A nanobody against a bacterial PspA-associated domain

The starting design is a 122-residue nanobody that sits against a bacterial PspA-associated domain-containing protein using all three CDR loops and part of its framework.

Target sequence: MIVRVSNEGQYRIPDEHQGPLNELDNAVVAAVEADDEDRFHESFEELLQFIRTNGVAVGDDEIESSDVIVPPADLTLTEAAAEFTGDGLIPD

Starting design: EVQLVESGGGVVQPGGSLRLSCAASGFTSSIGLDYWYRQAAGIERELIASIEKSGSTNYVDSVKGRFTISRDNSENTMYLQMNSLRAEDTGLYYCARLTVIRGFVTGQKLYWGQGTLVTVSS

Computed backbone of the complex, before any changes:
């Protein structure tokens, strides 16, 4: 899996880390759904640190398409909630 | 309904220029990553440039200094300015958008346009 962290770069996440990465993402979604600002910031920072720690940085001489883009750590709970509604015209 | 529509392809001589456009509609996410890809006959589709909604850009070495990706957020349109075109730039050019549906890892989707043809020939 190739993850881009907005304005930071790309990381390759080994298959063995995808399960834990998905669990961290689910914790972020749960915090947003609970409207819990402290829990959101804690879980989102943990998600970002996991990507940085367990990912392999993709160098500047190698451009790859990202499977996902993760916003920067200063994203607010309100902004995250607006992204996760699923009420728009986007399928799925 | 989400849609990406490319335009601006055509026939041009080597050394010429083209500007491609990608009009996006129906997208509600403010988080995303836009791409230009190209596909020559008999070759896998290759990523050539990307732009984040913030304006941060990346290019493959073969187009650096010749191609410029940009976006107009007020019109939800992405562009590819192609200068100093070469025969090897011939191919079908696609725009693509990676966007958030739900969750930053488990709920993203990549959408594709239908492509616009660029032919560089003398």
């Amino acid at each position: 899996m190739i993850v881009r962290v907005s304005n930071e770069g790309q990381y390759r996440i080994p298959d063995e880390h995808q399960g834990p990465l998905n669990e961290l993402d689910n914790a972020v979604v749960a915090a947003v759904e609970a409207d819990d600002e402290d829990r959101f910031h804690e879980s989102f920072e943990e998600l970002l640190q996991f990507i940085r720690t367990n990912g392999v940085a993709v160098g500047d001489d190698e451009i790859e398409s990202s499977d996902v883009i993760v916003p920067p750590a200063d994203l607010t709970l309100t902004e995250a909630a607006a992204e996760f509604t699923g009420d728009g015209l986007i399928p799925d | 309904e989400v849609q990406l529509v490319e335009s601006g392809g055509g026939v041009v001589q080597p050394g010429g220029s083209l500007r491609l456009s990608c009009a996006a509609s129906g997208f509600t996410s403010s988080i995303g990553l836009d791409y230009w890809y190209r596909q020559a006959a008999g070759i896998e589709r290759e990523l050539i440039a990307s732009i984040e909604k913030s304006g941060s850009t990346n290019y493959v070495d073969s187009v650096k200094g010749r191609f410029t990706i940009s976006r107009d957020n007020s019109e939800n349109t992405m562009y590819l300015q192609m200068n100093s075109l070469r025969a090897e730039d011939t191919g079908l050019y696609y725009c693509a958008r990676l966007t958030v549906i739900r969750g930053f890892v488990t709920g993203q989707k990549l959408y594709w346009g239908q492509g616009t043809l660029v032919t560089v020939s003398s």

Numbering runs sequentially along each chain, with no antibody scheme. The binder's CDR1 reaches target residues R4, S66, I69 and E83, CDR2 meets the target's R4, S6 and N7, and the framework rests on the target loop from I63 to S65. CDR3 hydrogen-bonds to the target's helical D25 and sets its F104 among nonpolar target side chains, including V28, F44, P71 and F84. Every structure and every effect on binding here comes from a predictive model, and none is measured. Each round swaps binder residues in the parent, the best design so far.

Q: Is L33E/G103S predicted to make this nanobody a weaker binder?

A: No, a stronger one. In CDR1, L33 lies against target R4 and I69. Glutamate keeps that packing and adds a salt bridge to R4 and a hydrogen bond to target S66. In CDR3, serine hydrogen-bonds to target D25, which glycine only grazes. Either gain could outweigh the lost salt bridge between binder R102 and the target's own E33. Both swaps enter the parent.

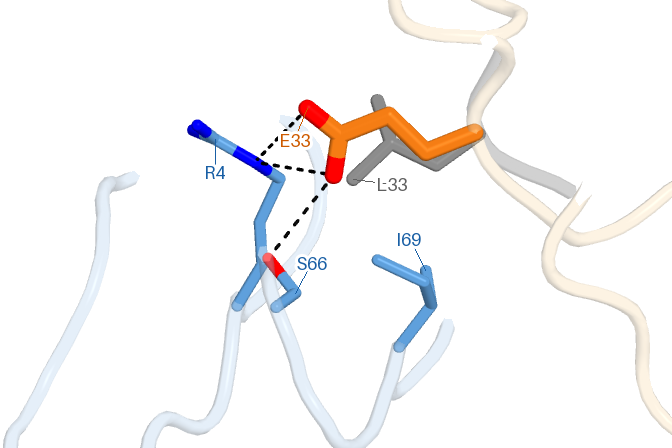
L33E, with the old side chain gray, the new one orange, and target R4, S66 and I69 blue. Each close-up shows one of several predicted models, with close polar atoms joined by dashes; the text counts only contacts that most of the models share.

Q: Does N58F/S103L reduce the modelled affinity?

A: Yes, it does, and the parent stays. In CDR2, phenylalanine extends position 58's contact from target I63 to R4 and D60. L103 trades the hydrogen bond to target D25 for packing against V29, A80 and F84, and binder T106 loses its backbone bond to D25. The added nonpolar contact apparently fails to repay the polar losses.

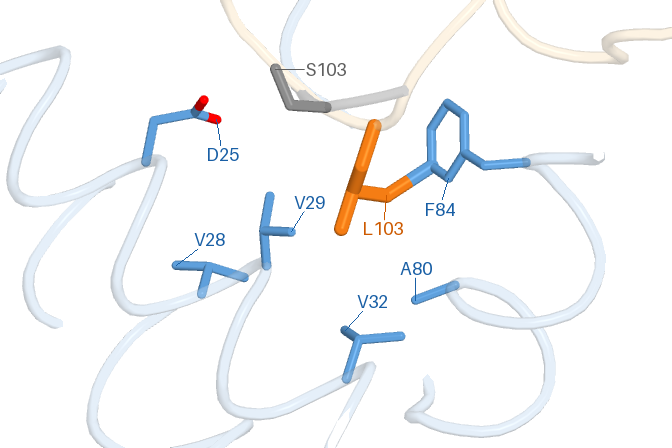
S103L among target D25, V29, A80 and F84.

Q: What is the expected affinity change for S54G/S103G?

A: None to speak of, so the parent is kept. S54 in CDR2 gives up only a glancing contact with target N7. G103 loses the hydrogen bond to target D25, while binder R102 regains its salt bridge to target E33. Neither serine seems essential here.

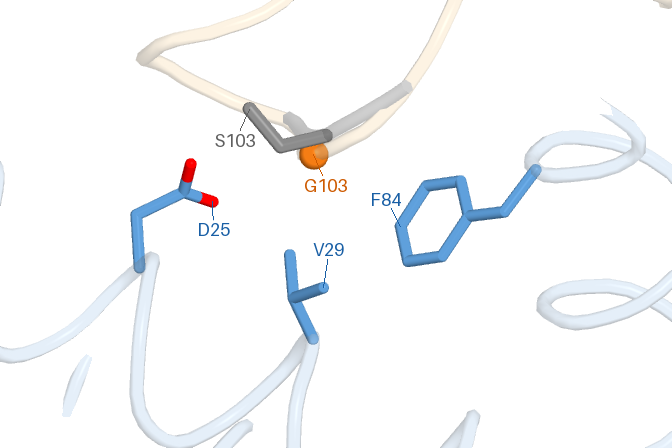
S103G beside target D25, V29 and F84.

Q: Does G32D make the design a weaker binder in the model?

A: No, a stronger one. This CDR1 position only brushes target I69, as either glycine or aspartate. Binder S50 gains packing against target I63, but the contacts do not clearly explain the improvement. G32D joins the parent.

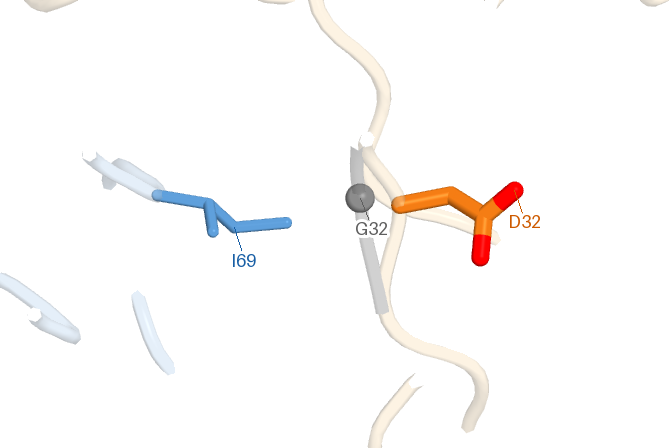
G32D beside target I69.

Q: Does Y35F/T106S lower the predicted affinity?

A: Yes, it lowers it. Without its hydroxyl, CDR1 residue 35 loses its hydrogen bond to the backbone of target S66, and its packing against S65 goes too. In CDR3, S106 keeps threonine's bonds to target D25 but, lacking the methyl group, leaves target N22. Either loss could matter, and neither swap is kept.

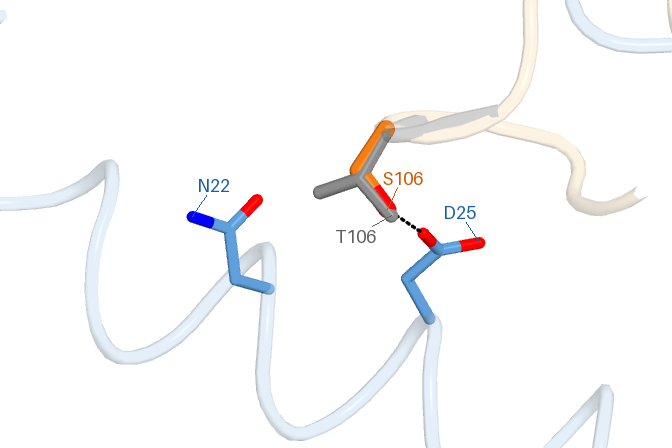
T106S with target N22 and D25.

Q: What affinity change is expected from S29E/D32L?

A: A large decrease. In CDR1, S29 hydrogen-bonds to target E83, whereas glutamate only skims target G86 and L89, perhaps repelled by E83's like charge. L32 gains contact with target I69 as binder I31 loses it, and the pose shifts, which makes the cause hard to assign. The parent stands.

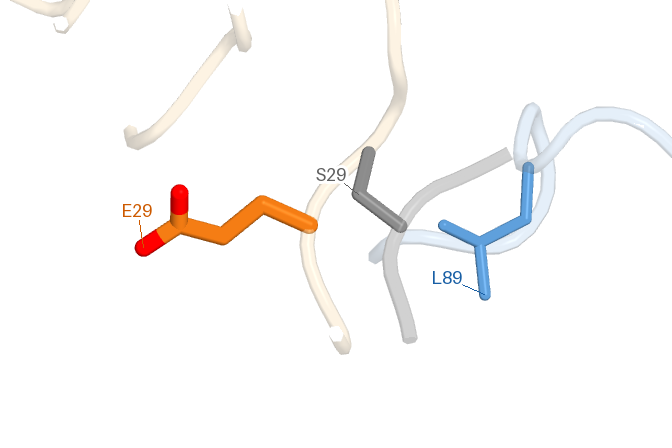
S29E near target L89, with the old binder laid onto the new pose.

Q: Is E52L/S103R expected to make the nanobody a weaker binder?

A: Yes, weaker. Leucine at CDR2 position 52 still touches target R4 but cannot form glutamate's salt bridge. R103 hydrogen-bonds to target N26 in place of D25, and binder V100 loses contact with target F84. The missing charge pair is a plausible cause, though it is not isolated. Both swaps are dropped.

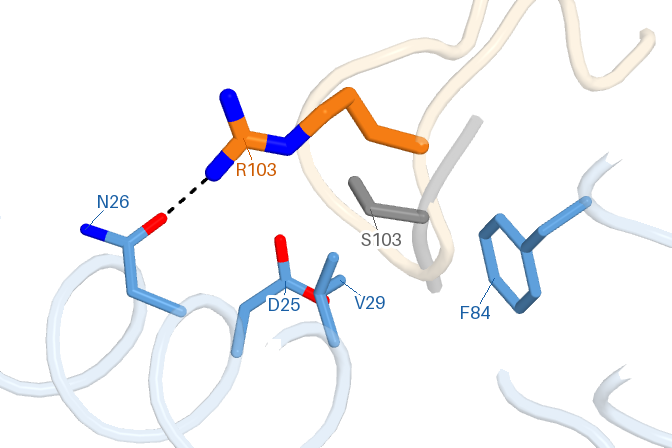
S103R with target D25, N26, V29 and F84.

Q: Does E33L/S103G reduce the computed affinity?

A: Yes, sharply, and the parent is unchanged. L33 rests against target R4 and I69 without the salt bridge to R4 or the hydrogen bond to S66. G103 again gives up its bond to target D25 while binder R102 recovers its salt bridge. Since S103G is tolerated alongside S54G, the loss of the binder's E33 probably accounts for most of the drop.

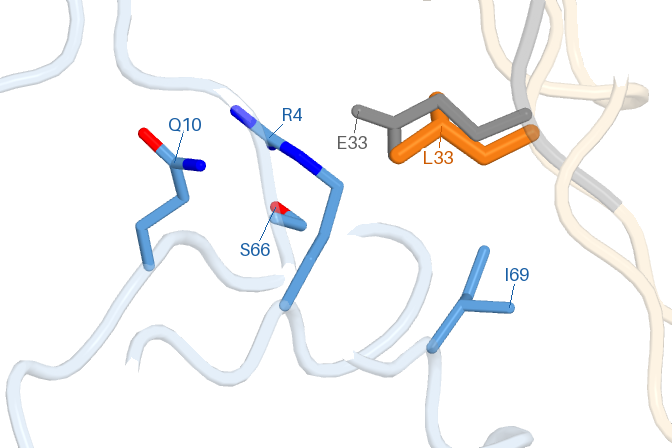
E33L with target R4, Q10, S66 and I69.

Q: What is the expected affinity change for the E52D/N58R variant?

A: A decrease. The shorter D52 retains the salt bridge to target R4. R58 keeps asparagine's contacts and adds a salt bridge to target D60 and a hydrogen bond to Q10, but it also brings positive charge close to R4. That repulsion may cancel the gains, and binder V60 also loses contact with target I63. Neither swap is retained.

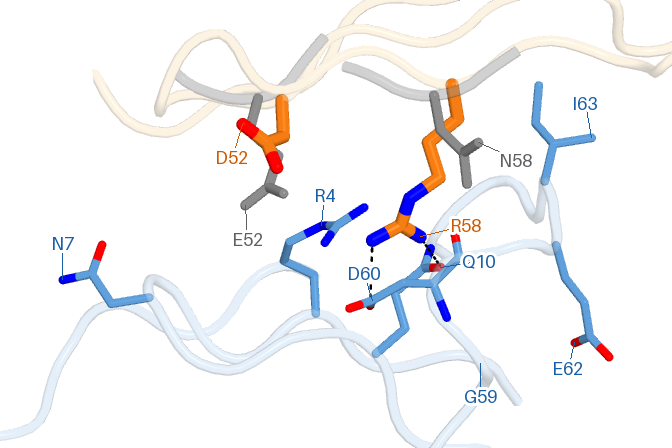
N58R and E52D among target R4, Q10, D60 and I63.

Q: Does F27I/F104Y weaken predicted binding?

A: Yes, it weakens it. Position 27 in CDR1 loses only a faint touch on target G88. Y104 keeps phenylalanine's contacts and adds a hydrogen bond to target E83, so the contacts offer no clear explanation. Burying a hydroxyl in a nonpolar pocket may be costly, or F27 may help shape its loop. The parent stays.

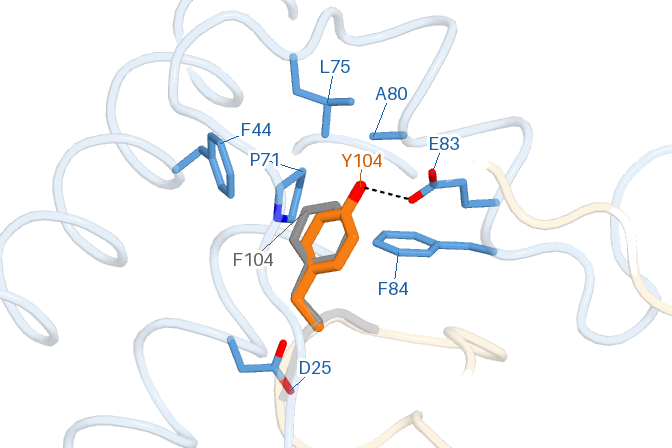
F104Y among target D25, F44, P71, L75, E83 and F84.

Q: Is E33W predicted to reduce affinity for the target?

A: Yes, greatly. Tryptophan spreads over target I69, V70 and P71 but forfeits the salt bridge to R4 and the hydrogen bond to S66. Binder Y35 also loses its hold on target S65 and S66. A large ring seems a poor substitute for charge here, and the swap is discarded.

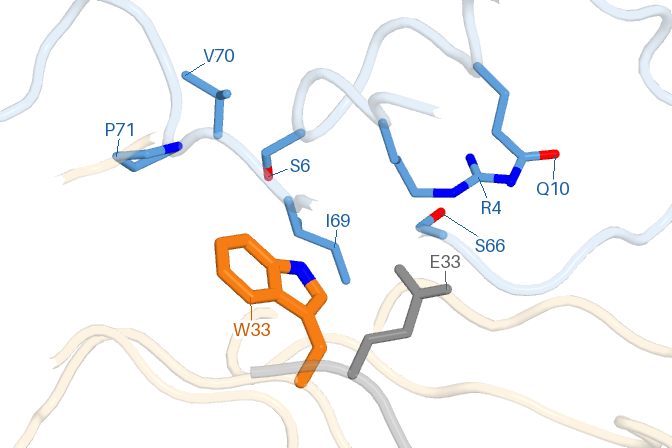
E33W with target R4, S66, I69, V70 and P71.

Q: How is affinity expected to change with Y35R/S50K?

A: It falls steeply. In the parent, Y35 holds target S65 and S66, and S50 in CDR2 rests against target I63. The variant cannot be placed reliably, so its contacts are unknown. Long, positive side chains may be hard to accommodate on a face that meets target R4. The parent is kept.

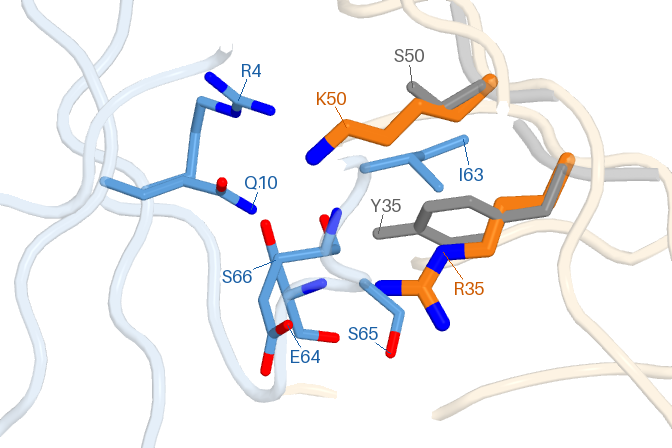
Y35R and S50K laid onto the parent's pose, with target R4, I63, E64, S65 and S66.

Q: Does E33Q make this a weaker binder in the prediction?

A: Yes, much weaker. Glutamine is about the size of glutamate and keeps the hydrogen bond to target S66, but it has no charge to pair with target R4. Packing against target I69 also goes, as does binder S50's contact with I63. This lone swap strongly suggests that the negative charge matters, and the parent keeps its E33.

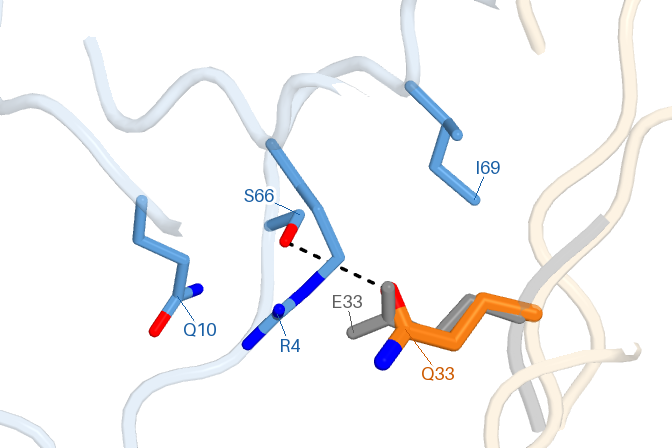
E33Q with target R4, Q10, S66 and I69.

Q: Does E33D/S103L lower the modelled affinity?

A: Yes, it does. Aspartate keeps the salt bridge to target R4 but, being shorter, appears unable to reach S66. L103 exchanges the bond to target D25 for packing against P71 and F84. The drop is milder than in the rounds that remove position 33's charge, which fits a role for the salt bridge, though either swap could cause it. Neither is carried forward.

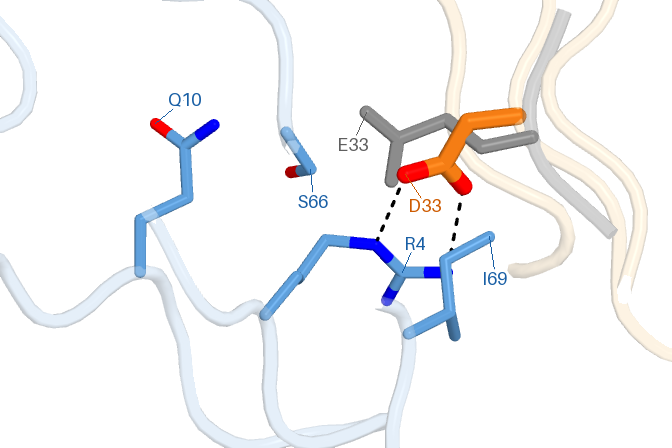
E33D with target R4, Q10, S66 and I69.

Q: What affinity change is predicted for N58S?

A: A decrease. Serine still touches target I63 but lacks asparagine's hydrogen bond to the backbone of target D60, and binder S50 slips off I63. Asparagine may offer the needed reach without the bulk of phenylalanine or the charge of arginine. It stays in the parent.

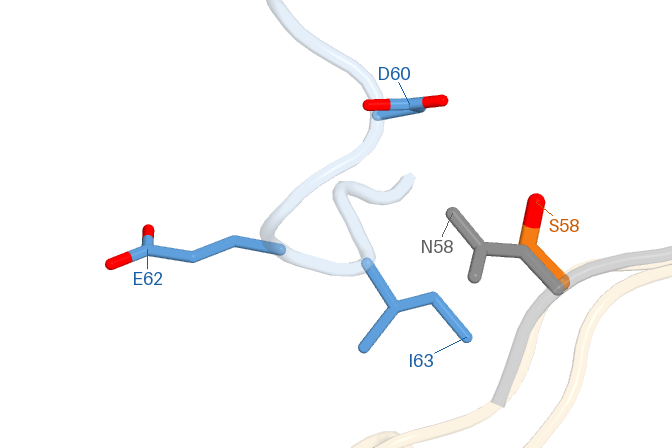
N58S beside target D60, E62 and I63.

Q: Is R102Y/Q108N predicted to make the design a weaker binder?

A: No, a stronger one. In CDR3, the parent's R102 only grazes target V29 and F84, while tyrosine settles against target L89. The shorter N108 gives up glutamine's packing against target V68 and I69 and its bond to the I69 backbone. Meanwhile, binder E52 and S54 gain hydrogen bonds to target N7, and N58 gains one to the backbone of target E62. The benefit may come from the ring meeting a nonpolar side chain or from better seating of CDR2. Both swaps enter the parent.

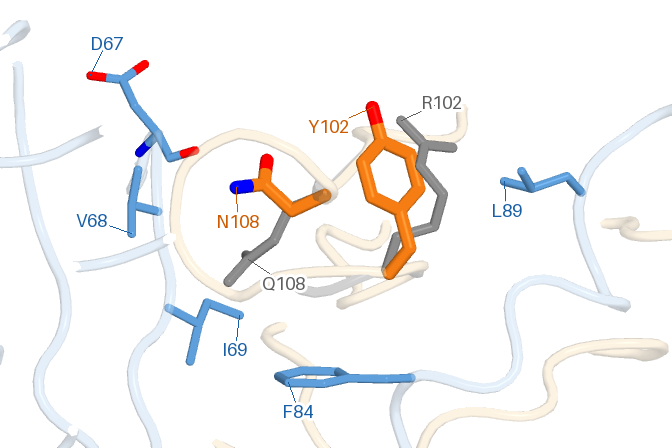
R102Y and Q108N with target D67, V68, I69, F84 and L89.

Q: Does V100F/I101F reduce the expected affinity?

A: Yes, it reduces it. In CDR3, F100 adds target E83 to valine's contact with F84, but F101 loses the backbone-to-backbone hydrogen bond with target G86. Binder E33 also loses its bond to target S66, and T106 its side-chain bond to target D25. Adjacent bulky rings may distort the loop. The parent stands.

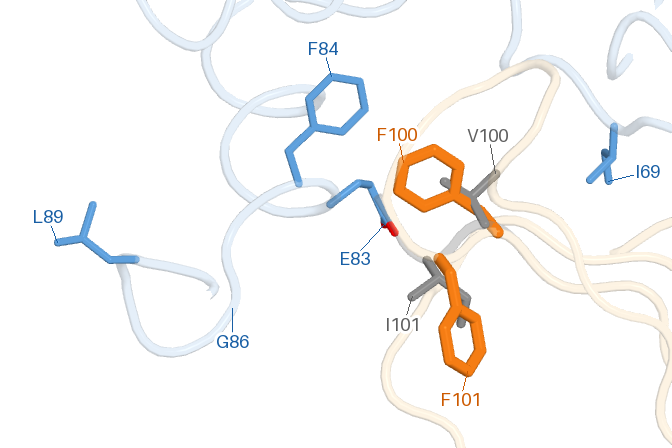
V100F and I101F with target I69, E83, F84, G86 and L89.

The best design overall carries G32D/L33E/R102Y/G103S/Q108N. It is predicted to bind far better than the start, and its interface is modelled with confidence.

Final design: EVQLVESGGGVVQPGGSLRLSCAASGFTSSIDEDYWYRQAAGIERELIASIEKSGSTNYVDSVKGRFTISRDNSENTMYLQMNSLRAEDTGLYYCARLTVIYSFVTGNKLYWGQGTLVTVSS

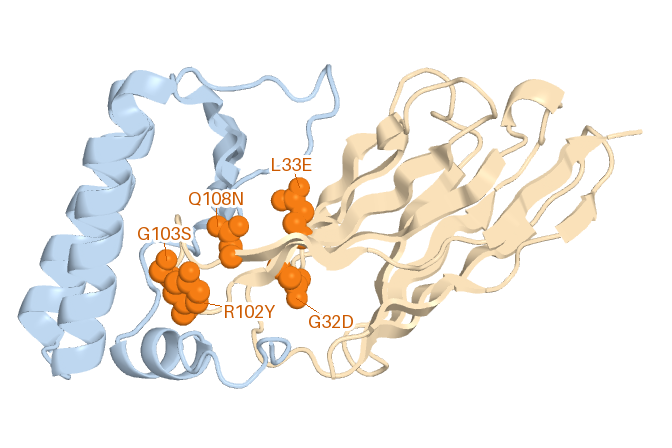
The whole final complex, with the target pale blue, the binder pale orange, and side chains that differ from the start as orange spheres.

Against this target, the predictions most clearly favor negative charge facing target R4. Glutamate at binder position 33 supplies it and also reaches target S66, and every swap to an uncharged residue there comes with a large predicted loss. Glutamate at binder position 52 pairs with the same arginine. Along the target loop from D60 to S66, the predictions favor side chains that hydrogen-bond to the backbone, namely the binder's Y35 and N58. They also prefer aspartate to glycine at binder position 32, for no evident reason.

In CDR3, the favored design keeps F104 in the nonpolar pocket of target V28, F44, P71 and F84, while binder residues 103 to 106 hydrogen-bond to target D25. The binder's Y102 and N108 are supported as a pair, and a small residue seems to suit position 103.

With less certainty, because the swaps come in pairs, the predictions disfavor positive charge near target R4, an acid at binder position 29 beside target E83, and aromatic bulk at binder positions 100 and 101. Wherever these variants trade a salt bridge to target R4 or a hydrogen bond to target D25 for nonpolar contact, predicted binding falls.